Redesigning a minibinder against a phage coil-containing protein

The surface covered by this binder joined two stretches of a coil-containing protein from unclassified Caudoviricetes. One was the target's N-terminal tail and the helix after it, and the other was a later helical segment running into a loop. Both mixed hydrophobic side chains with lysines and other polar groups.

The target sequence was: MKHKHHDKIVAKASNTGLVQFIKMNGEWEDAGLSDKFISFSEEYDYFLCLPQHKEACLHWLGGGEAQGEDPNRPNYFDDYANFVDRKNWSCSSWYMRKDINVRINTKKEKRWIIINTKYEEVDERLFEDEPDMLDRHPDSKAIQIEVEV

The starting design, a helical minibinder of 88 residues, was: SLEFLRNVEKVSDEEAVKLFKDFIIEQRDWAVEVMKGFEPNEKEAFKNMMTGSFYNPAEYVAEKAGNSELYKELAAFAEKQLKIIYAQ

Here is the predicted structure of the unmutated complex.
Amino acid sequence: MKHKHHDKIVAKASNTGLVQFIKMNGEWEDAGLSDKFISFSEEYDYFLCLPQHKEACLHWLGGGEAQGEDPNRPNYFDDYANFVDRKNWSCSSWYMRKDINVRINTKKEKRWIIINTKYEEVDERLFEDEPDMLDRHPDSKAIQIEVEV
Amino acid sequence: SLEFLRNVEKVSDEEAVKLFKDFIIEQRDWAVEVMKGFEPNEKEAFKNMMTGSFYNPAEYVAEKAGNSELYKELAAFAEKQLKIIYAQ
Repeated sequence: MKHKHHDKIVAKASNTGLVQFIKMNGEWEDAGLSDKFISFSEEYDYFLCLPQHKEACLHWLGGGEAQGEDPNRPNYFDDYANFVDRKNWSCSSWYMRKDINVRINTKKEKRWIIINTKYEEVDERLFEDEPDMLDRHPDSKAIQIEVEV
Repeated sequence: SLEFLRNVEKVSDEEAVKLFKDFIIEQRDWAVEVMKGFEPNEKEAFKNMMTGSFYNPAEYVAEKAGNSELYKELAAFAEKQLKIIYAQ
């Protein structure tokens, strides 16, 4: 009977430069010194990617969005990388291909901050909804900003 | 594994040698079992990969101890275990 991680072990043996991720406590991590100490335990889940895809693959494994370049339109990126199966590693997916460019798509969300124009001060708290300005200093204003989350 | 590296940092050089030998034997037994599911060409690639995985820990332990003569002892132990893998 084949090892649980047979296909990954074979891929790593064929290209020892592959980045290896391990899932620890529900979160994906770089396995660290995996290049020096090859280990595939049946108790753990693993993922492999080319070095060029390390950042995007890790972000995507963590539930983030990744965008792949359209092969027919240079510099146009869309969401096809997100629809690849995160549960089942494949040696043919984008994270194993040299000819696919992928970038990280961080979410942008709107938040509110409070500033005081008289004292030139900013309240460092970020509010999800427009804050109530009742009982605040008359020179205080609520403004909406975009933040990356 | 990461556990081996963390444990080696916490112990004496003599204990690190014991941890090293136990680790290499565990890796040997794992490699023999895994290869039972491999095709012949897969075995060859895997054996080549495992060679580095046996000598790198020996180098790590010897460097931590600051003792280049220790490397020779650890590398000889690793080579002995690798011969078992190569015979598969």

None of these binders was made or assayed, so all structures and binding effects are predictions. Each mutant was built on the best design so far and compared with it.

The first mutant carried F46I in the binder's third helix, where the phenylalanine rested against target I9. Swapping in isoleucine was predicted to leave a weaker binder, and F46 stayed. The new side chain still reached I9, but binder S53 lost its hydrogen bond to the backbone of target I38. A smaller, branched residue may have seated the helix less well.

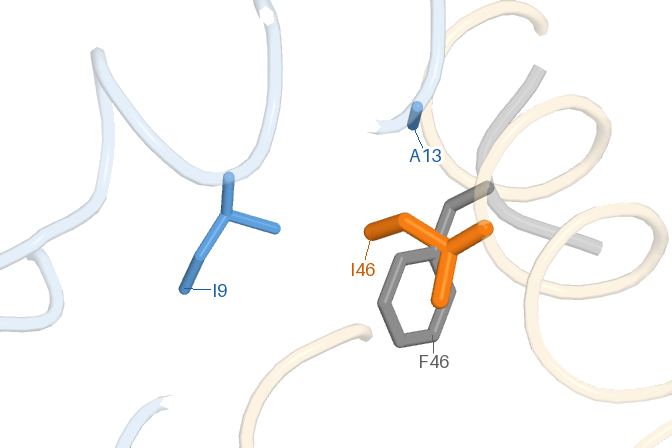
F46I near target I9 and A13, with the old side chain in gray, the new one in orange and target residues in blue. Each close-up shows one of several predicted models, with close polar atoms joined by dashes; the text follows the consensus of the predictions, so the two can differ.

W30L changed the binder's second helix. The tryptophan lay against target I9 and F40 and formed a hydrogen bond to the F40 backbone. This mutant came out far behind the starting design in the predictions and was dropped. It could not be placed reliably on the target. Leucine has neither the broad ring nor the hydrogen-bond donor of tryptophan, and either loss could have mattered.

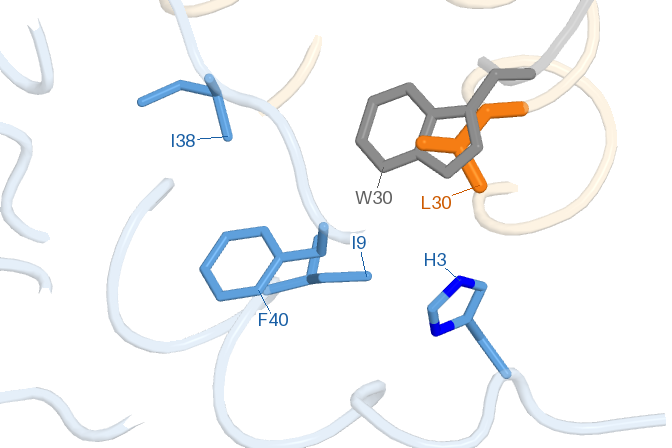
W30L with target H3, I9, I38 and F40.

N56D put a negative charge in the third helix, where the asparagine leaned on target K36. With this change, the binder was expected to hold the target much as before, so N56 remained. The aspartate only grazed target K36 and F37. Placing an acid near a lysine evidently did not guarantee a useful salt bridge.

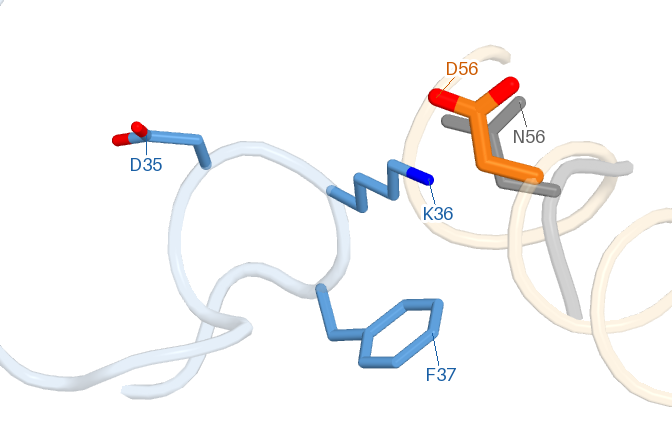
N56D with target D35, K36 and F37.

F38Y added a hydroxyl to a ring in the loop between the binder's second and third helices, where it contacted target H6 and I9. The swap gave a far weaker predicted binder and was rejected. No dependable bound arrangement emerged. Possibly the hydroxyl had no room against the target helix, or was buried without a polar partner.

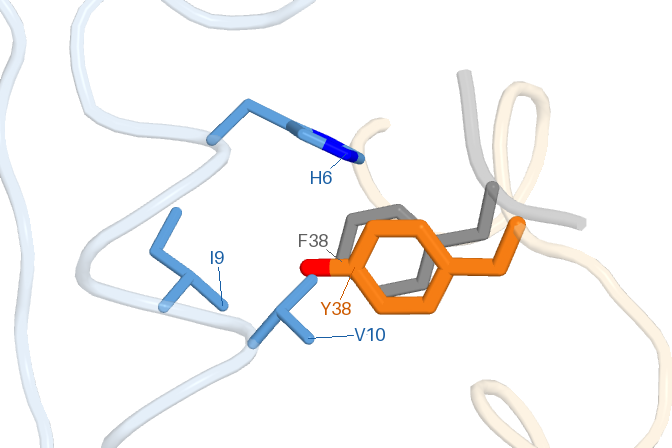
F38Y with target H6, I9 and V10.

The next mutant combined G37D in the second helix with G52R in the third. Binder G37 had brushed target K2 and H6, and binder G52 had brushed target K36. The pair was computed to come out ahead and became the best design so far. Binder D37 now lay against target K2, while R52 still only skimmed target K36. Binder F46 gained contact with target A13, and binder W30 lost its packing against target F40. An acid beside K2 may have helped, as may replacing flexible glycines in helices, but neither change was tried alone.

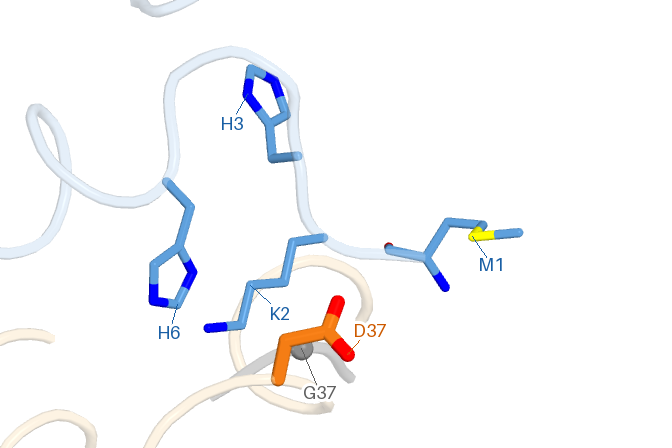
G37D with target M1, K2, H3 and H6.

L2Y altered the binder's N-terminal loop, where the leucine now made only glancing contact with target A31 and L33. With tyrosine, the modelled binder bound about as avidly as before, and L2 was retained. The ring settled on target M24, but a contact from a presumably mobile chain end may have been worth little.

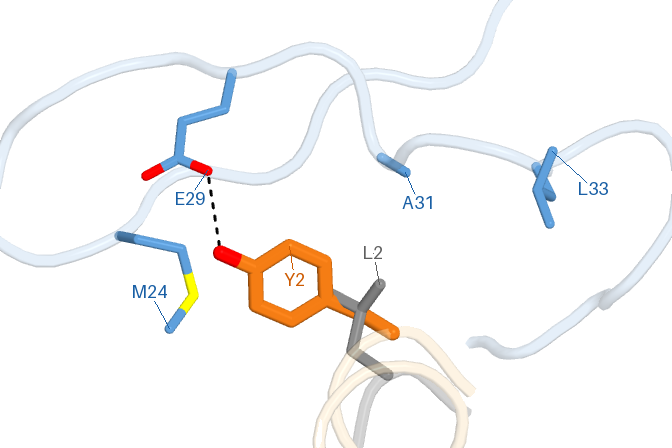
L2Y with target M24, E29, A31 and L33.

W30T returned to the second-helix tryptophan, which at this stage packed against target I9. Putting threonine there was predicted to weaken binding, and the change was discarded. Threonine scarcely reached target H3 and F40. Together with the leucine mutant, this suggested that the position needed a large ring to span the gap to the target.

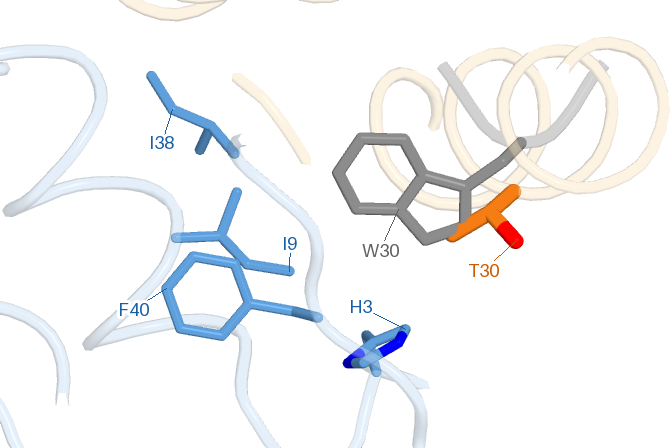
W30T with target H3, I9, I38 and F40.

P57A replaced a proline in the third helix that sat against target F37. The prediction put this mutant ahead of the best design so far, and the change was carried forward with G37D and G52R. Alanine kept the F37 contact, although binder Q27 lost its hydrogen bond to the backbone of target I38. Proline cannot donate a helical backbone hydrogen bond, so alanine probably steadied the helix while still offering a small nonpolar surface.

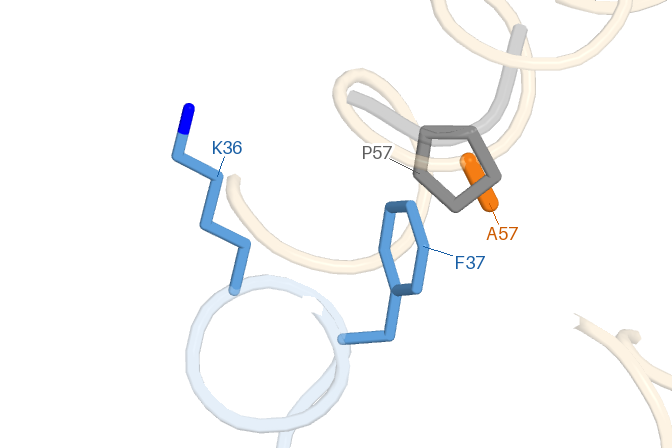
P57A with target K36 and F37.

F38V and Y60H were made together. In the binder's loop, F38 had been touching target H6, I9 and V10, while Y60 in the third helix touched target F37. With both changes, the binder was expected to bind less avidly, and neither was kept. Valine lightly met target A13 and S14, histidine had no consistent partner, and the binder shifted on the target. Binder E3 and F23 picked up target Y44 and S39, respectively, and binder R6 formed a salt bridge with target E29. Meanwhile, binder L5, V34 and D37 let go of target L33, H3 and K2. The new contacts apparently could not replace the old ones, though the blame could not be assigned to either change.

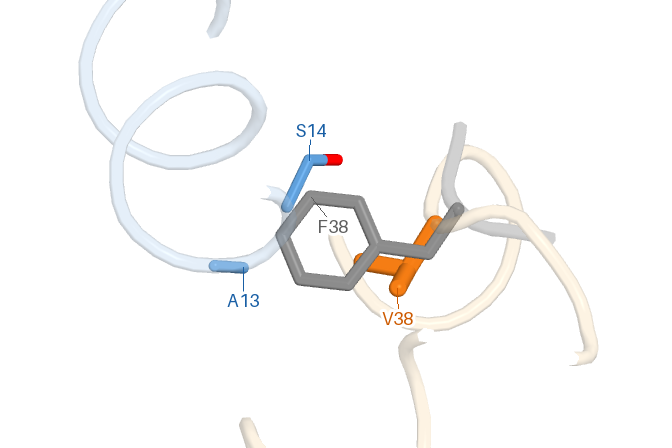
F38V with target A13 and S14, the old binder overlaid on the new pose.

Another pair joined S1H to F38Y. The binder's N-terminal serine had lightly touched target F37 and S39, and its loop phenylalanine lay on target H6, I9 and V10. This mutant fell far behind the best design so far in predicted binding and was set aside. Its position on the target was too uncertain to assign contacts. Since F38Y alone had behaved the same way, the tyrosine was the likelier cause.

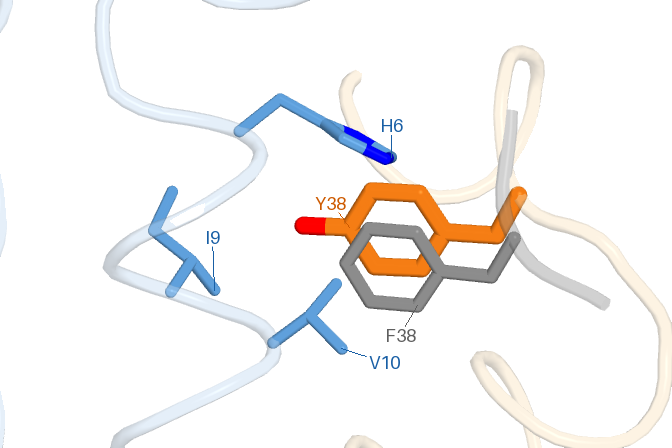
F38Y, from the mutant also carrying S1H, with target H6, I9 and V10.

R52S was then paired with K72E. Binder R52 in the third helix just reached target T16, and K72 in the fourth helix had no lasting contact with the target. Computed binding was about the same, and the pair was not adopted. Neither new residue engaged the target. Binder F23 gained contact with target F37 and binder W30 with target I38, while binder N56 lost a hydrogen bond to the backbone of target K36. Both changed positions seemed peripheral.

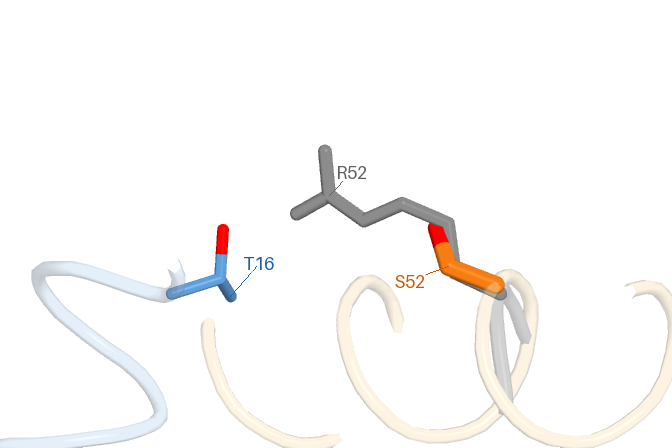
R52S, from the mutant also carrying K72E, with target T16.

R52S was also made alone, removing the arginine that skimmed target T16. Swapping in serine was predicted to leave an equally good binder, so R52 stayed. Serine made no persistent target contact. The arginine side chain thus appeared dispensable, hinting that the earlier gain had come from D37 or from removing glycine.

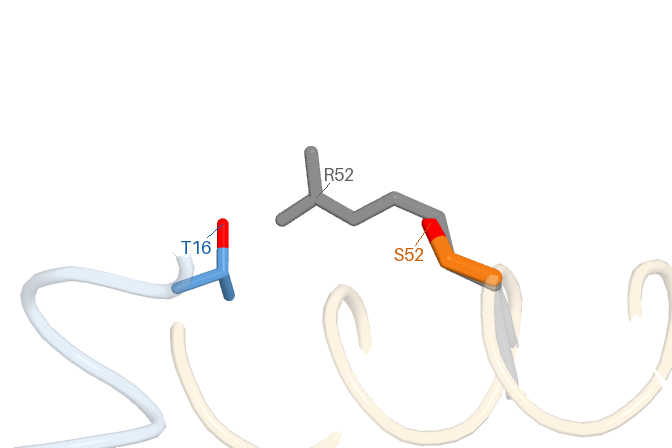
R52S alone with target T16.

R52N and N56W changed neighbouring turns of the third helix. R52 had its faint contact with target T16, while N56 hydrogen-bonded to the backbone of target K36 and rested on target F37. The modelled mutant came out level with the best design so far and was not kept. Binder N52 made no regular contact, but W56 covered target K36 and F37. Binder F23 and W30 gained packing against target F37 and I38, respectively, and binder S53 bonded to the K36 backbone. However, binder A45, M49 and Y60 lost their contacts with target A13, K12 and F37. The gains and losses probably cancelled.

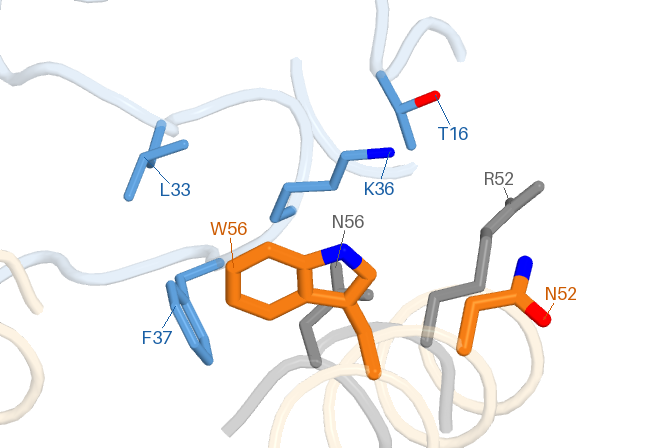
N56W and R52N with target T16, L33, K36 and F37.

R6K exchanged one positive residue for another in the first helix, where the arginine grazed target M24. With lysine, the binder was predicted to bind more avidly, and this became the best design so far. Lysine itself only brushed target Y44. Elsewhere, binder L2 settled on Y44, binder F4 met target F37, and binder Q27 regained its hydrogen bond to the backbone of target I38. The benefit was probably indirect, with the slimmer side chain letting the first helix sit better.

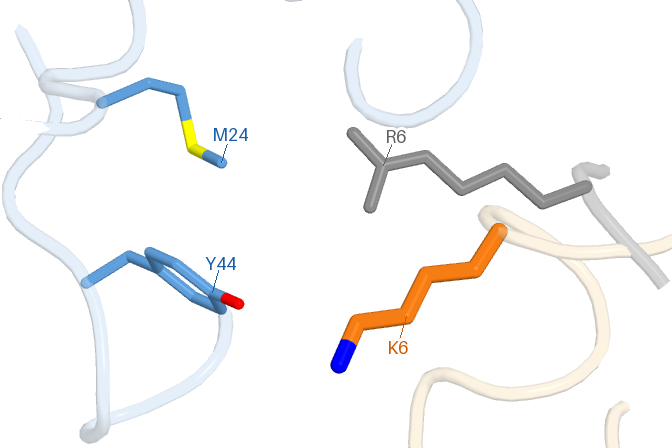
R6K with target M24 and Y44.

F23I replaced a second-helix ring that lay against target F37. Isoleucine left a weaker binder in the prediction, and F23 was retained. The new side chain had no stable target contact, and binder L2 came away from target Y44. Binder W30 gained a hydrogen bond to the backbone of target F40, and binder F38 gained contact with target I9, but these apparently did not make up the loss. Isoleucine was likely too short to reach F37.

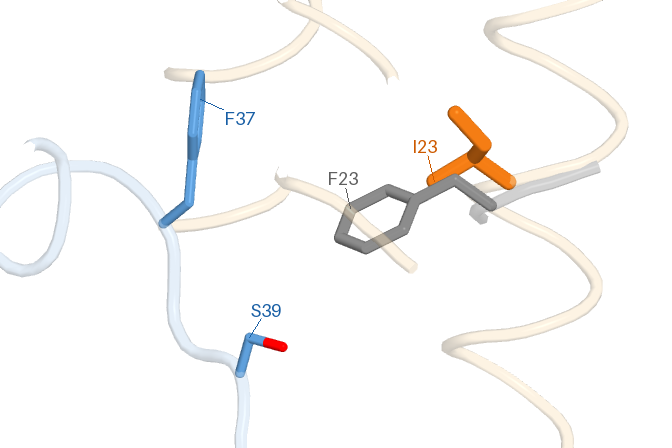
F23I with target F37 and S39.

M49F changed a third-helix methionine nestled among target K12, A13, T16 and I38, bridging both stretches of the site. This mutant was computed to trail the best design so far and was rejected. Phenylalanine kept those partners and added target F37, while binder W30, F46 and M50 all gained contact with target I38. Yet binder L2, F4 and L5 lost their respective holds on target Y44, F37 and L33. The rigid ring may have improved local packing at the expense of the binder's N-terminal end.

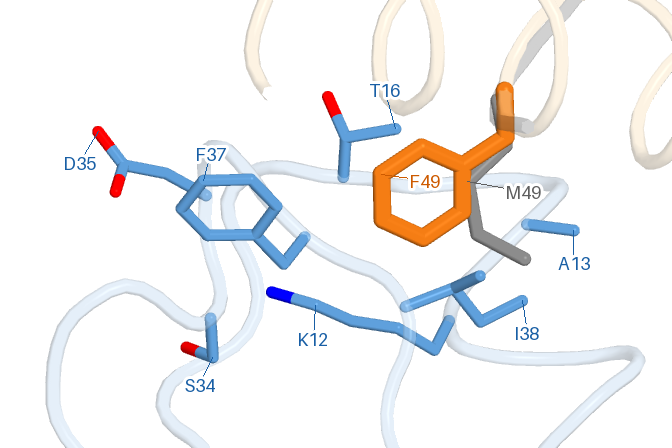
M49F with target K12, A13, T16, S34, D35, F37 and I38.

The best design overall carried R6K, G37D, G52R and P57A. It was predicted to bind far better than the starting design, and its interface was modelled with confidence.

Its sequence was: SLEFLKNVEKVSDEEAVKLFKDFIIEQRDWAVEVMKDFEPNEKEAFKNMMTRSFYNAAEYVAEKAGNSELYKELAAFAEKQLKIIYAQ

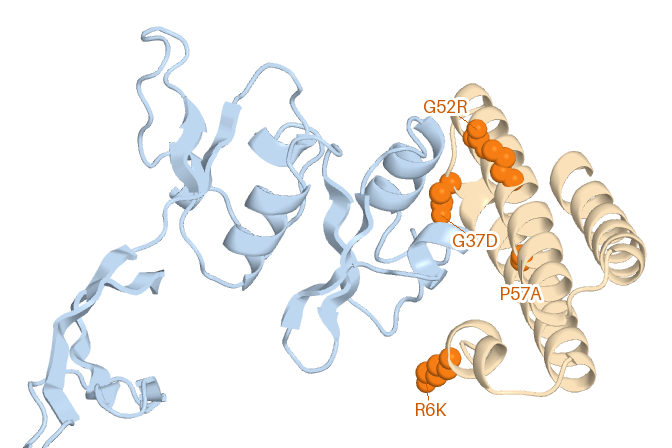
The final complex, with the target in pale blue, the binder in pale orange and the side chains that differ from the start as orange spheres.

Taken together, the predictions favored a binder that covered both stretches of the target with closely fitted hydrophobic side chains. On the target's N-terminal side, they favored tryptophan at binder position 30, hydrogen-bonded to target H3 and lying against I9 and F40. They also favored phenylalanine at binder position 38 against target H6 and V10, and at position 46 against target I9 and A13. Between the stretches, flexible methionine suited position 49 better than phenylalanine. Target F37 was surrounded by binder F4, L5, F23, S53, N56, A57 and Y60, with a ring preferred at 23 and alanine over proline at 57, while binder Q27 and S53 supplied hydrogen bonds to the target backbone. At the edges, lysine was preferred to arginine at binder position 6, and aspartate at 37 was a plausible partner for target K2. The substitutions tried at binder positions 2, 56 and 72, and those replacing R52, made little difference. The predictions argued against shrinking the binder's interface aromatics, adding a hydroxyl to its F38, or adding bulk at M49 that gained local contacts while loosening others.